Q: The target is the zebrafish E3 ubiquitin-protein ligase MYLIP-A, with this sequence: MLCHVTRPDAVVMEIEVDAKANGEDCLNKVCRKLGIIEVDYFGLQFSGSKGENLWLNLRNRISQQMDNLTPCRLRLRVKFFVEPHLILQEQTRHLFFMHVKEDLHRGHLRMCSEQAQELSALLAQAEFGDYNQNTAKYWYTELCGSEPNQTTINSIIAKHKALEGLSQASVEYQALQLVSSLEHYGVEWHWARDAEAQRLAIGVGPEGIAICRDDFSLVNRISYPIIQIATQSGKSVYLTVTKESSDSVVLLFKLISNRAASGLYRAITETHAFYRCDT

The starting binder is a nanobody: EVQLVESGGGVVQPGGSLRLSCAASGFYVSDNYLYWYRQAAGIERELIASITSGGSTNYVDSVKGRFTISRDNSENTMYLQMNSLRAEDTGLYYCTAEIQTYTFDEGSEYDYWGQGTLVTVSS

A model of the two together, with the target as the first chain:
Amino acid sequence: MLCHVTRPDAVVMEIEVDAKANGEDCLNKVCRKLGIIEVDYFGLQFSGSKGENLWLNLRNRISQQMDNLTPCRLRLRVKFFVEPHLILQEQTRHLFFMHVKEDLHRGHLRMCSEQAQELSALLAQAEFGDYNQNTAKYWYTELCGSEPNQTTINSIIAKHKALEGLSQASVEYQALQLVSSLEHYGVEWHWARDAEAQRLAIGVGPEGIAICRDDFSLVNRISYPIIQIATQSGKSVYLTVTKESSDSVVLLFKLISNRAASGLYRAITETHAFYRCDT
Amino acid sequence: EVQLVESGGGVVQPGGSLRLSCAASGFYVSDNYLYWYRQAAGIERELIASITSGGSTNYVDSVKGRFTISRDNSENTMYLQMNSLRAEDTGLYYCTAEIQTYTFDEGSEYDYWGQGTLVTVSS
């Protein structure tokens, strides 16, 4: 069967796998073609019939998980983020950088204007090289998705000039260091509703879960040590958490589909398992 | 706390009917994919009927037209109506739901089954 695998930089790879291949077979072929030995950070995503953004289960057959197989359309994404200094391969760091660049473009990264300007300069150096007065304003408009005001442009220019002579690999690493300091680094977002049908954004990260309103304002933060049990049941995910009084409380999250609820459950449990073993 | 309790099994003559119940607690039957399995002596459990959260049903060929899976959301209970029973329908009937649980201190996963209810079809 033919898979179209879109990289974080939007480049499409054509990967042929056996008709009975599991998700791991496809991911290994993708990583092999990219020269990636650090496979454990990555996964393959697809869209569900209700628009869900789902992780392909690596241990299960691809044909049993997807609605359309002609061609099988997948996205290579970073599944587990770690501190940049823990990444061994430059190519792995490049894919992390491209994932982060896409998240910035989509507005999924929250940062102050100073950090955003610094990141823009690093992106410009990485993609276009040293500052060039003839094309710089065009570069920053393209990176930001809209034309910045002149004060913002001047700040970016100053920061970009300070990066003169730095290699693409060096500034990509600096960009990852900057982004790794942000509050939501490595956080995977899921839409849900609470028991009263209020819309929530659930952030699953290395240290726990952020419960936010639909504008991403924080309601509560739950670290993994206070979670006793996670249960996925139909369209619902339940978390049993320990209160300060040592009593337990059960939190309910309802999602748009059984697949979405399973996705949140697996995000929580797999993230906990990954960082428990890595640390 | 998730629990599933089957009831309604018993002894019945060929051609007879039984209605099995599966009382659920700790989750909502309205939100779940629900399943009936049966286990005959010396055979592994087999899926025989399913119902999605949206109400779509599916049956194995051996029970199509004879068995009906349903649920009562107000009672939080699933049912299996079994008509035109045959000797080969004899076995232990289990209900389950598509429910997964993970314990953080052990890092262990498990699923949930009822204890089963025995159906005997004999002349």

How does it sit on the target?

A: All structures and effects described here come from computational prediction, not measurement. Numbering is sequential along each chain, without an antibody scheme.

The binder's CDR3 runs along a target strand, with Q100, Y102 and F104 pairing backbone to backbone with target Q232, A230 and Q228. Their side chains also reach the target helix carrying Y265 and H272. Binder N32 in CDR1 hydrogen-bonds to target S233 and G234, while binder Y33 and, in CDR2, S53 meet target N258.

Q: The first round edits the binder with Y28E, Q100R and D111Y. Y28 in CDR1 grazes target Y238, Q100 hydrogen-bonds to target Q232 and rests on Y265, and D111 in CDR3 has no lasting contact. What happens?

A: Predicted binding is improved, and this becomes the parent sequence. R100 keeps the glutamine's contacts and adds a hydrogen bond to target S262, while E28 and Y111 find no stable partner. Binder T101 and T103 now lie against target I229, though T101 loses its bond to target Y265. Arginine's longer reach may contribute, but the edits come together.

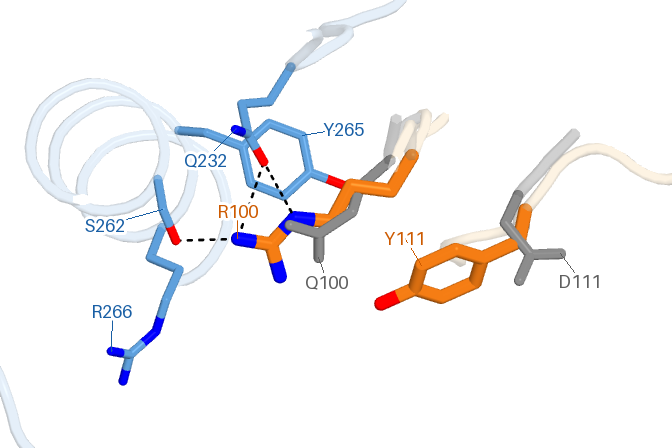
Q100R and D111Y with target Q232, S262, Y265 and R266, showing old side chains in gray, new ones in orange and target residues in blue. Throughout, dashed lines are the polar contacts of just the one model drawn; the text follows the consensus of the predictions, so the two can differ.

Q: What about E28W, I99V and Y111D? Of the old residues, only I99 in CDR3 holds a contact, with target S233.

A: Predicted binding is essentially unchanged, so the parent sequence stays. V99 still touches S233, suggesting that a smaller branched side chain can serve. Binder E109 gains a salt bridge to target R266, but binder R100 also nears that positive charge, perhaps offsetting it.

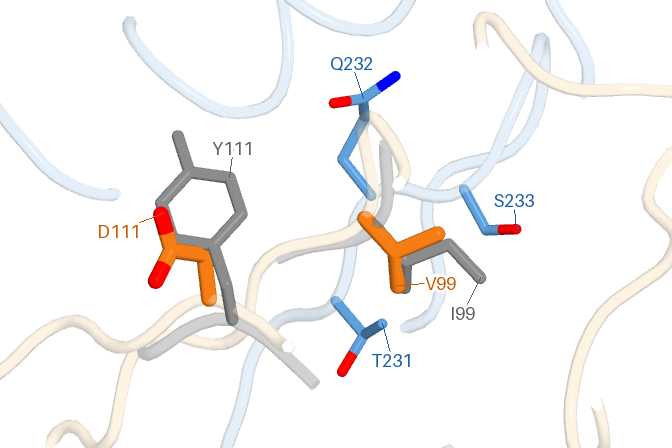
I99V and Y111D with target T231, Q232 and S233.

Q: Next come E28T, Y33W and Y111Q. Y33 brushes target N258, and the other two lack regular partners.

A: The modelled interface holds level, and nothing is kept. W33 also only brushes N258, so the larger ring appears to add little. Binder R100 loses its side-chain hydrogen bonds to target Q232 and S262, which suggests they are dispensable.

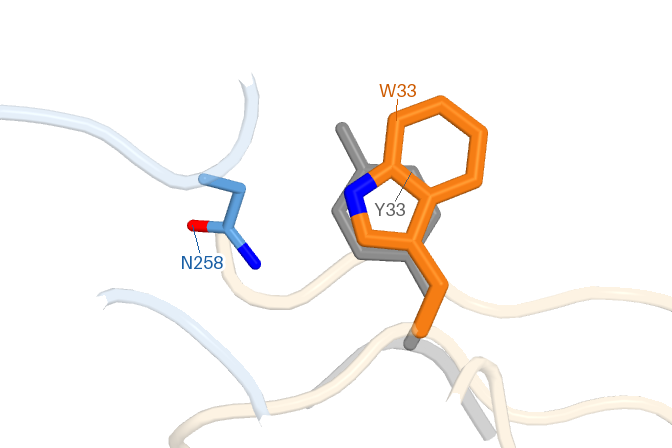
Y33W with target N258.

Q: Y102S replaces a ring that lies against target Y265, T269 and H272 and hydrogen-bonds to H272. How does serine fare?

A: It is expected to make little difference, and Y102 stays. S102 retains the backbone pairing with target A230, and both touches and hydrogen-bonds to Y265. Binder F104 loses target Y224 but gains T269 and a backbone bond to R276. These adjustments may make up for the missing ring.

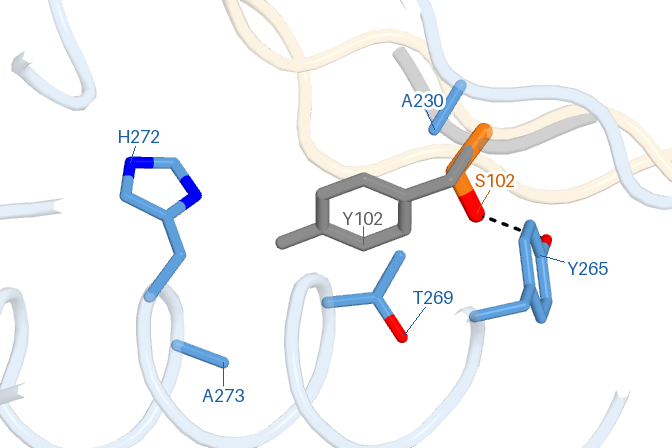
Y102S with target A230, Y265, T269, H272 and A273.

Q: And E28Y, F104Y and Y111D? E28 and Y111 have no lasting contacts, but F104 nestles among target Y224, I227, Q228, I229, A230, I268 and H272.

A: Predicted binding is about the same, and the parent sequence stands. Y104 keeps its backbone pairing but loses Y224, A230 and I268, possibly because its hydroxyl suits that largely nonpolar patch less well. Binder T101 and T103 come off target I229, while binder E109 gains the salt bridge to target R266. The contacts do not clearly explain why the losses are tolerated.

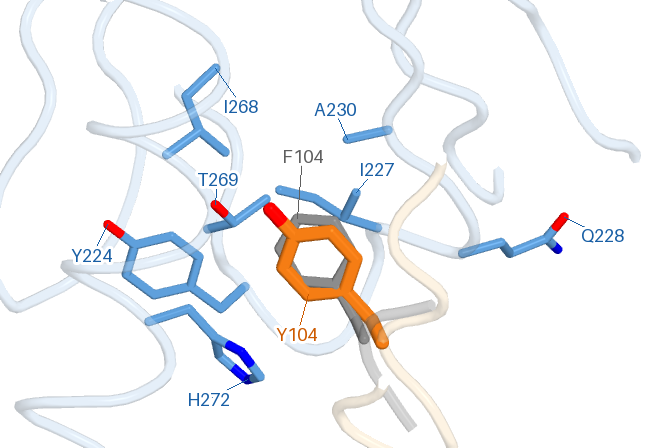
F104Y with target Y224, I227, A230, I268 and H272.

Q: What of E98Y with Y111D? E98 in CDR3 skims target Q232 and G234, and Y111 has no stable partner.

A: The pair is predicted to improve binding, and both enter the parent sequence. Y98 settles against Q232, D111 remains unengaged, and binder D31 loses a backbone hydrogen bond to target N258. The ring may offer Q232 a broader surface, although neither edit is tested alone.

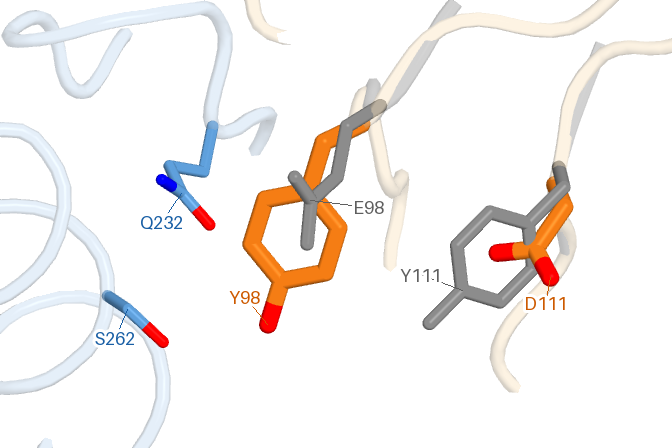
E98Y and Y111D with target Q232 and S262.

Q: Now take E28H, Y98E and T103E. E28 has no regular contact, Y98 leans on target Q232, and T103 in CDR3 touches target I229.

A: There is no clear change in predicted binding, so these are set aside. H28 finds no partner, E98 only grazes Q232, and E103 still meets I229. Binder D31 recovers its bond to target N258, which might balance the loss of the ring.

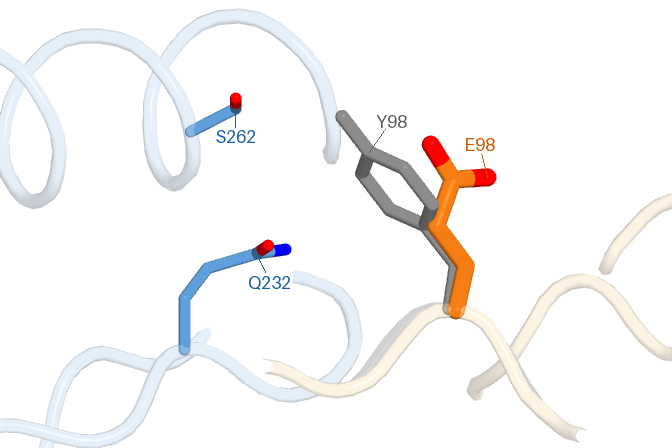
Y98E with target Q232 and S262.

Q: Suppose Y98E comes with E28T and E106K instead. E28 and Y98 start as before, and E106 in CDR3 lightly touches target R276.

A: This is expected neither to help nor to hurt, and the parent sequence remains. T28 is unengaged, and E98 skims target Q232, S233 and G234. K106 bonds to R276 through its backbone, which needs no particular charge. Binder D31 and S53 gain hydrogen bonds to target N258, again possibly compensating for the tyrosine.

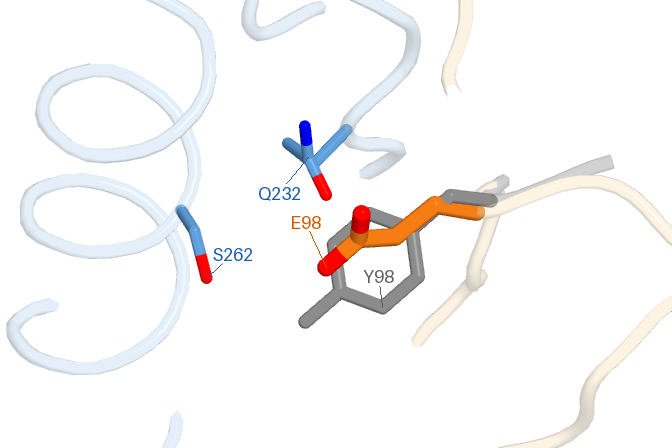
Y98E shown with target Q232 and S262.

Q: How about D31Y, A97T and Y98E? D31 in CDR1 has glancing contacts with target G234, K235, K254 and N258. A97 in CDR3 has none that persist, and Y98 rests on target Q232.

A: The modelled interface improves, and all three are carried forward. E98 now lies against target N258 and hydrogen-bonds to it, and binder S53 and the Y31 backbone bond to it too. Binder T101 and T103 let go of target I229. An asparagine amide can both donate and accept hydrogen bonds, so this polar cluster may explain the gain. T97 has no lasting target contact, so any effect it has is probably indirect.

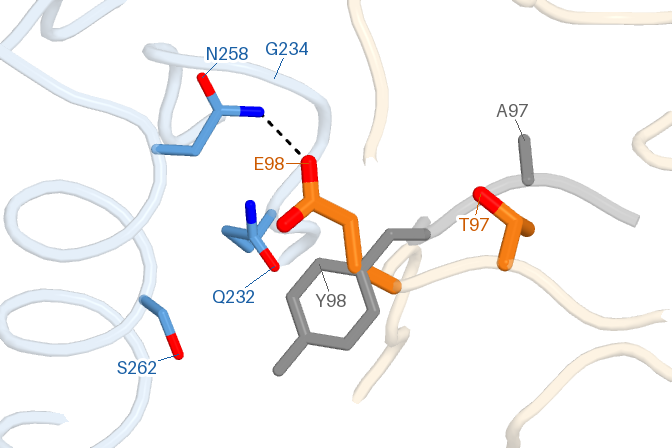
Y98E and A97T with target Q232, G234, N258 and S262.

Q: Then there are E28T, T97A and I99L. Among the old residues, just I99 engages the target, at S233. What follows?

A: Predicted binding is sharply reduced, and the edits are dropped. L99 still touches S233, and T28 and A97 have no stable partners. Binder E98 no longer rests against target N258, while binder R100 gains a bond to target Q232. Losing the beta-branched threonine and isoleucine might unsettle the loop, but these small contact changes do not explain so large a fall.

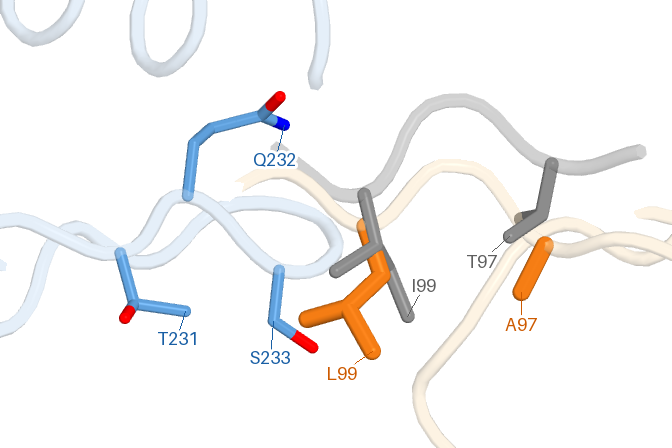
I99L and T97A with target T231, Q232 and S233.

Q: What do I99Q, T101Y and E106A do? I99 touches target S233, T101 hydrogen-bonds to target T231, and the E106 backbone bonds to target R276.

A: They are expected to hurt greatly and are not kept. The binder cannot be placed reliably, so its new contacts are unknown. A bulky ring at 101 or a polar side chain at 99 could disturb the strand pairing, but no single edit can be blamed.

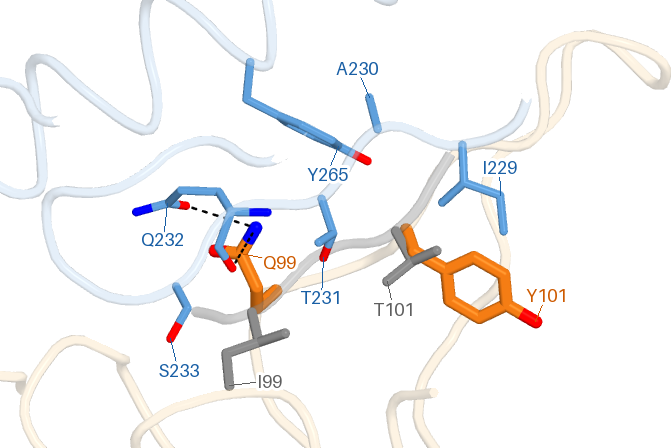
I99Q and T101Y with target I229 through S233 and Y265.

Q: Consider E28T, T97A and T103V. The first two positions lack lasting contacts, and T103 grazes target Q228.

A: The modelled interface deteriorates, so the parent sequence stays. T28 and A97 remain unengaged, V103 lies against target I229, and the backbone of binder Y102 gains a bond to target Y265. However, binder E98 loses its hold on target N258, which may outweigh those additions.

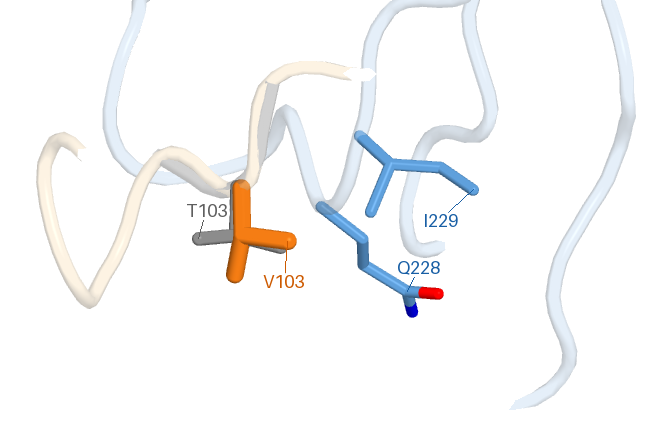
T103V with target Q228 and I229.

Q: And Y31D, T97A and T103R? The Y31 backbone bonds to target N258, T97 has no regular partner, and T103 brushes target Q228.

A: This set is predicted to impair binding and is left out. R103 reaches target I229, but D31 only skims target G234 and N258, and binder E98 again parts from N258. Every round containing T97A weakens that contact and fares worse. T97 may therefore help position E98, although it is never changed alone.

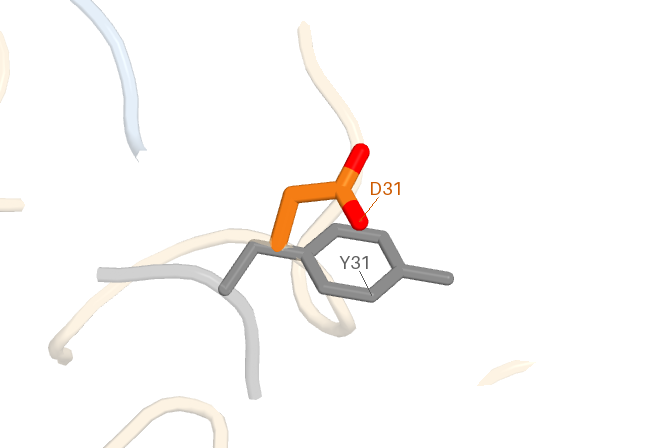
Y31D, with no target residue close enough to be drawn.

Q: F104D puts aspartate in place of the ring that sits among target Y224, I227 through A230, I268 and H272. What is the result?

A: Predicted binding is greatly reduced, so F104 stays. D104 keeps its contact and backbone pairing with target Q228 and gains a backbone bond to R276, but loses the rest of the patch. Binder D105 and E106 also lose their bonds to R276. A short, charged side chain probably cannot cover this nonpolar surface as phenylalanine can, or as tyrosine partly does.

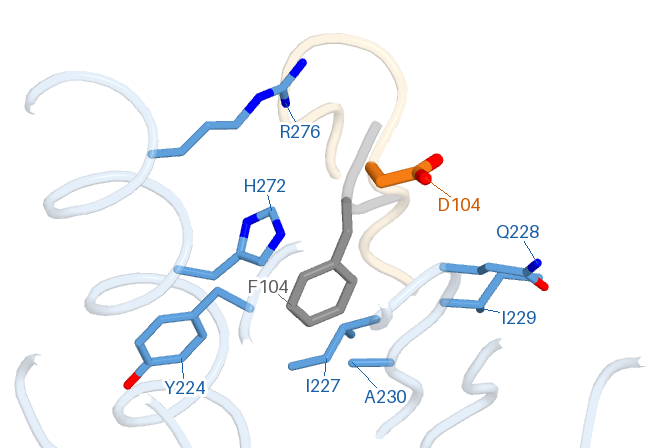
F104D with target Y224, I227 through A230, H272 and R276.

Q: Which design comes out best overall?

A: It is the one from round nine, which differs from the start by Y28E, D31Y, A97T and Q100R. Its predicted binding is greatly improved over the start, and its interface is modelled with confidence. Its sequence is: EVQLVESGGGVVQPGGSLRLSCAASGFEVSYNYLYWYRQAAGIERELIASITSGGSTNYVDSVKGRFTISRDNSENTMYLQMNSLRAEDTGLYYCTTEIRTYTFDEGSEYDYWGQGTLVTVSS

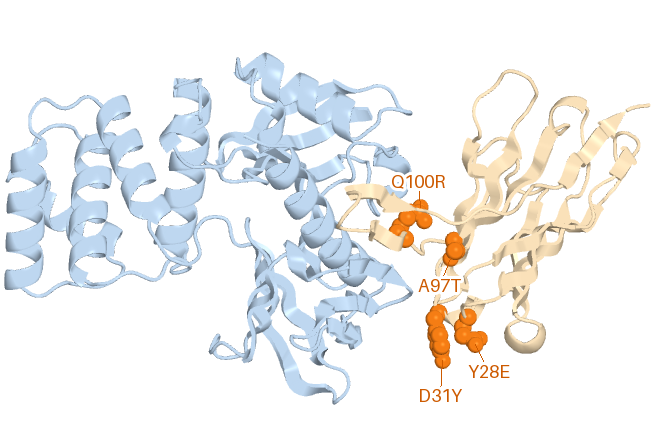
The whole final complex, with the target pale blue, the binder pale orange and side chains that differ from the start as orange spheres.

Q: What does this target want from a binder?

A: The predictions favor a CDR3 whose backbone pairs with target Q232, A230 and Q228 through positions 100, 102 and 104, with an aromatic ring at 104 against target I227, I229 and H272. They also favor hydrogen-bonding partners around target N258, supplied here by binder E98, S53 and the backbone of Y31, with threonine at 97 as a possible support. Binder R100 and Y102 rest on target Y265, though serine is tolerated at 102, and binder positions 28 and 111 accept varied side chains.

The predictions argue most directly against aspartate at 104. They also favor keeping T97, I99 and T101, although that evidence comes from combined edits, and valine appears acceptable at 99.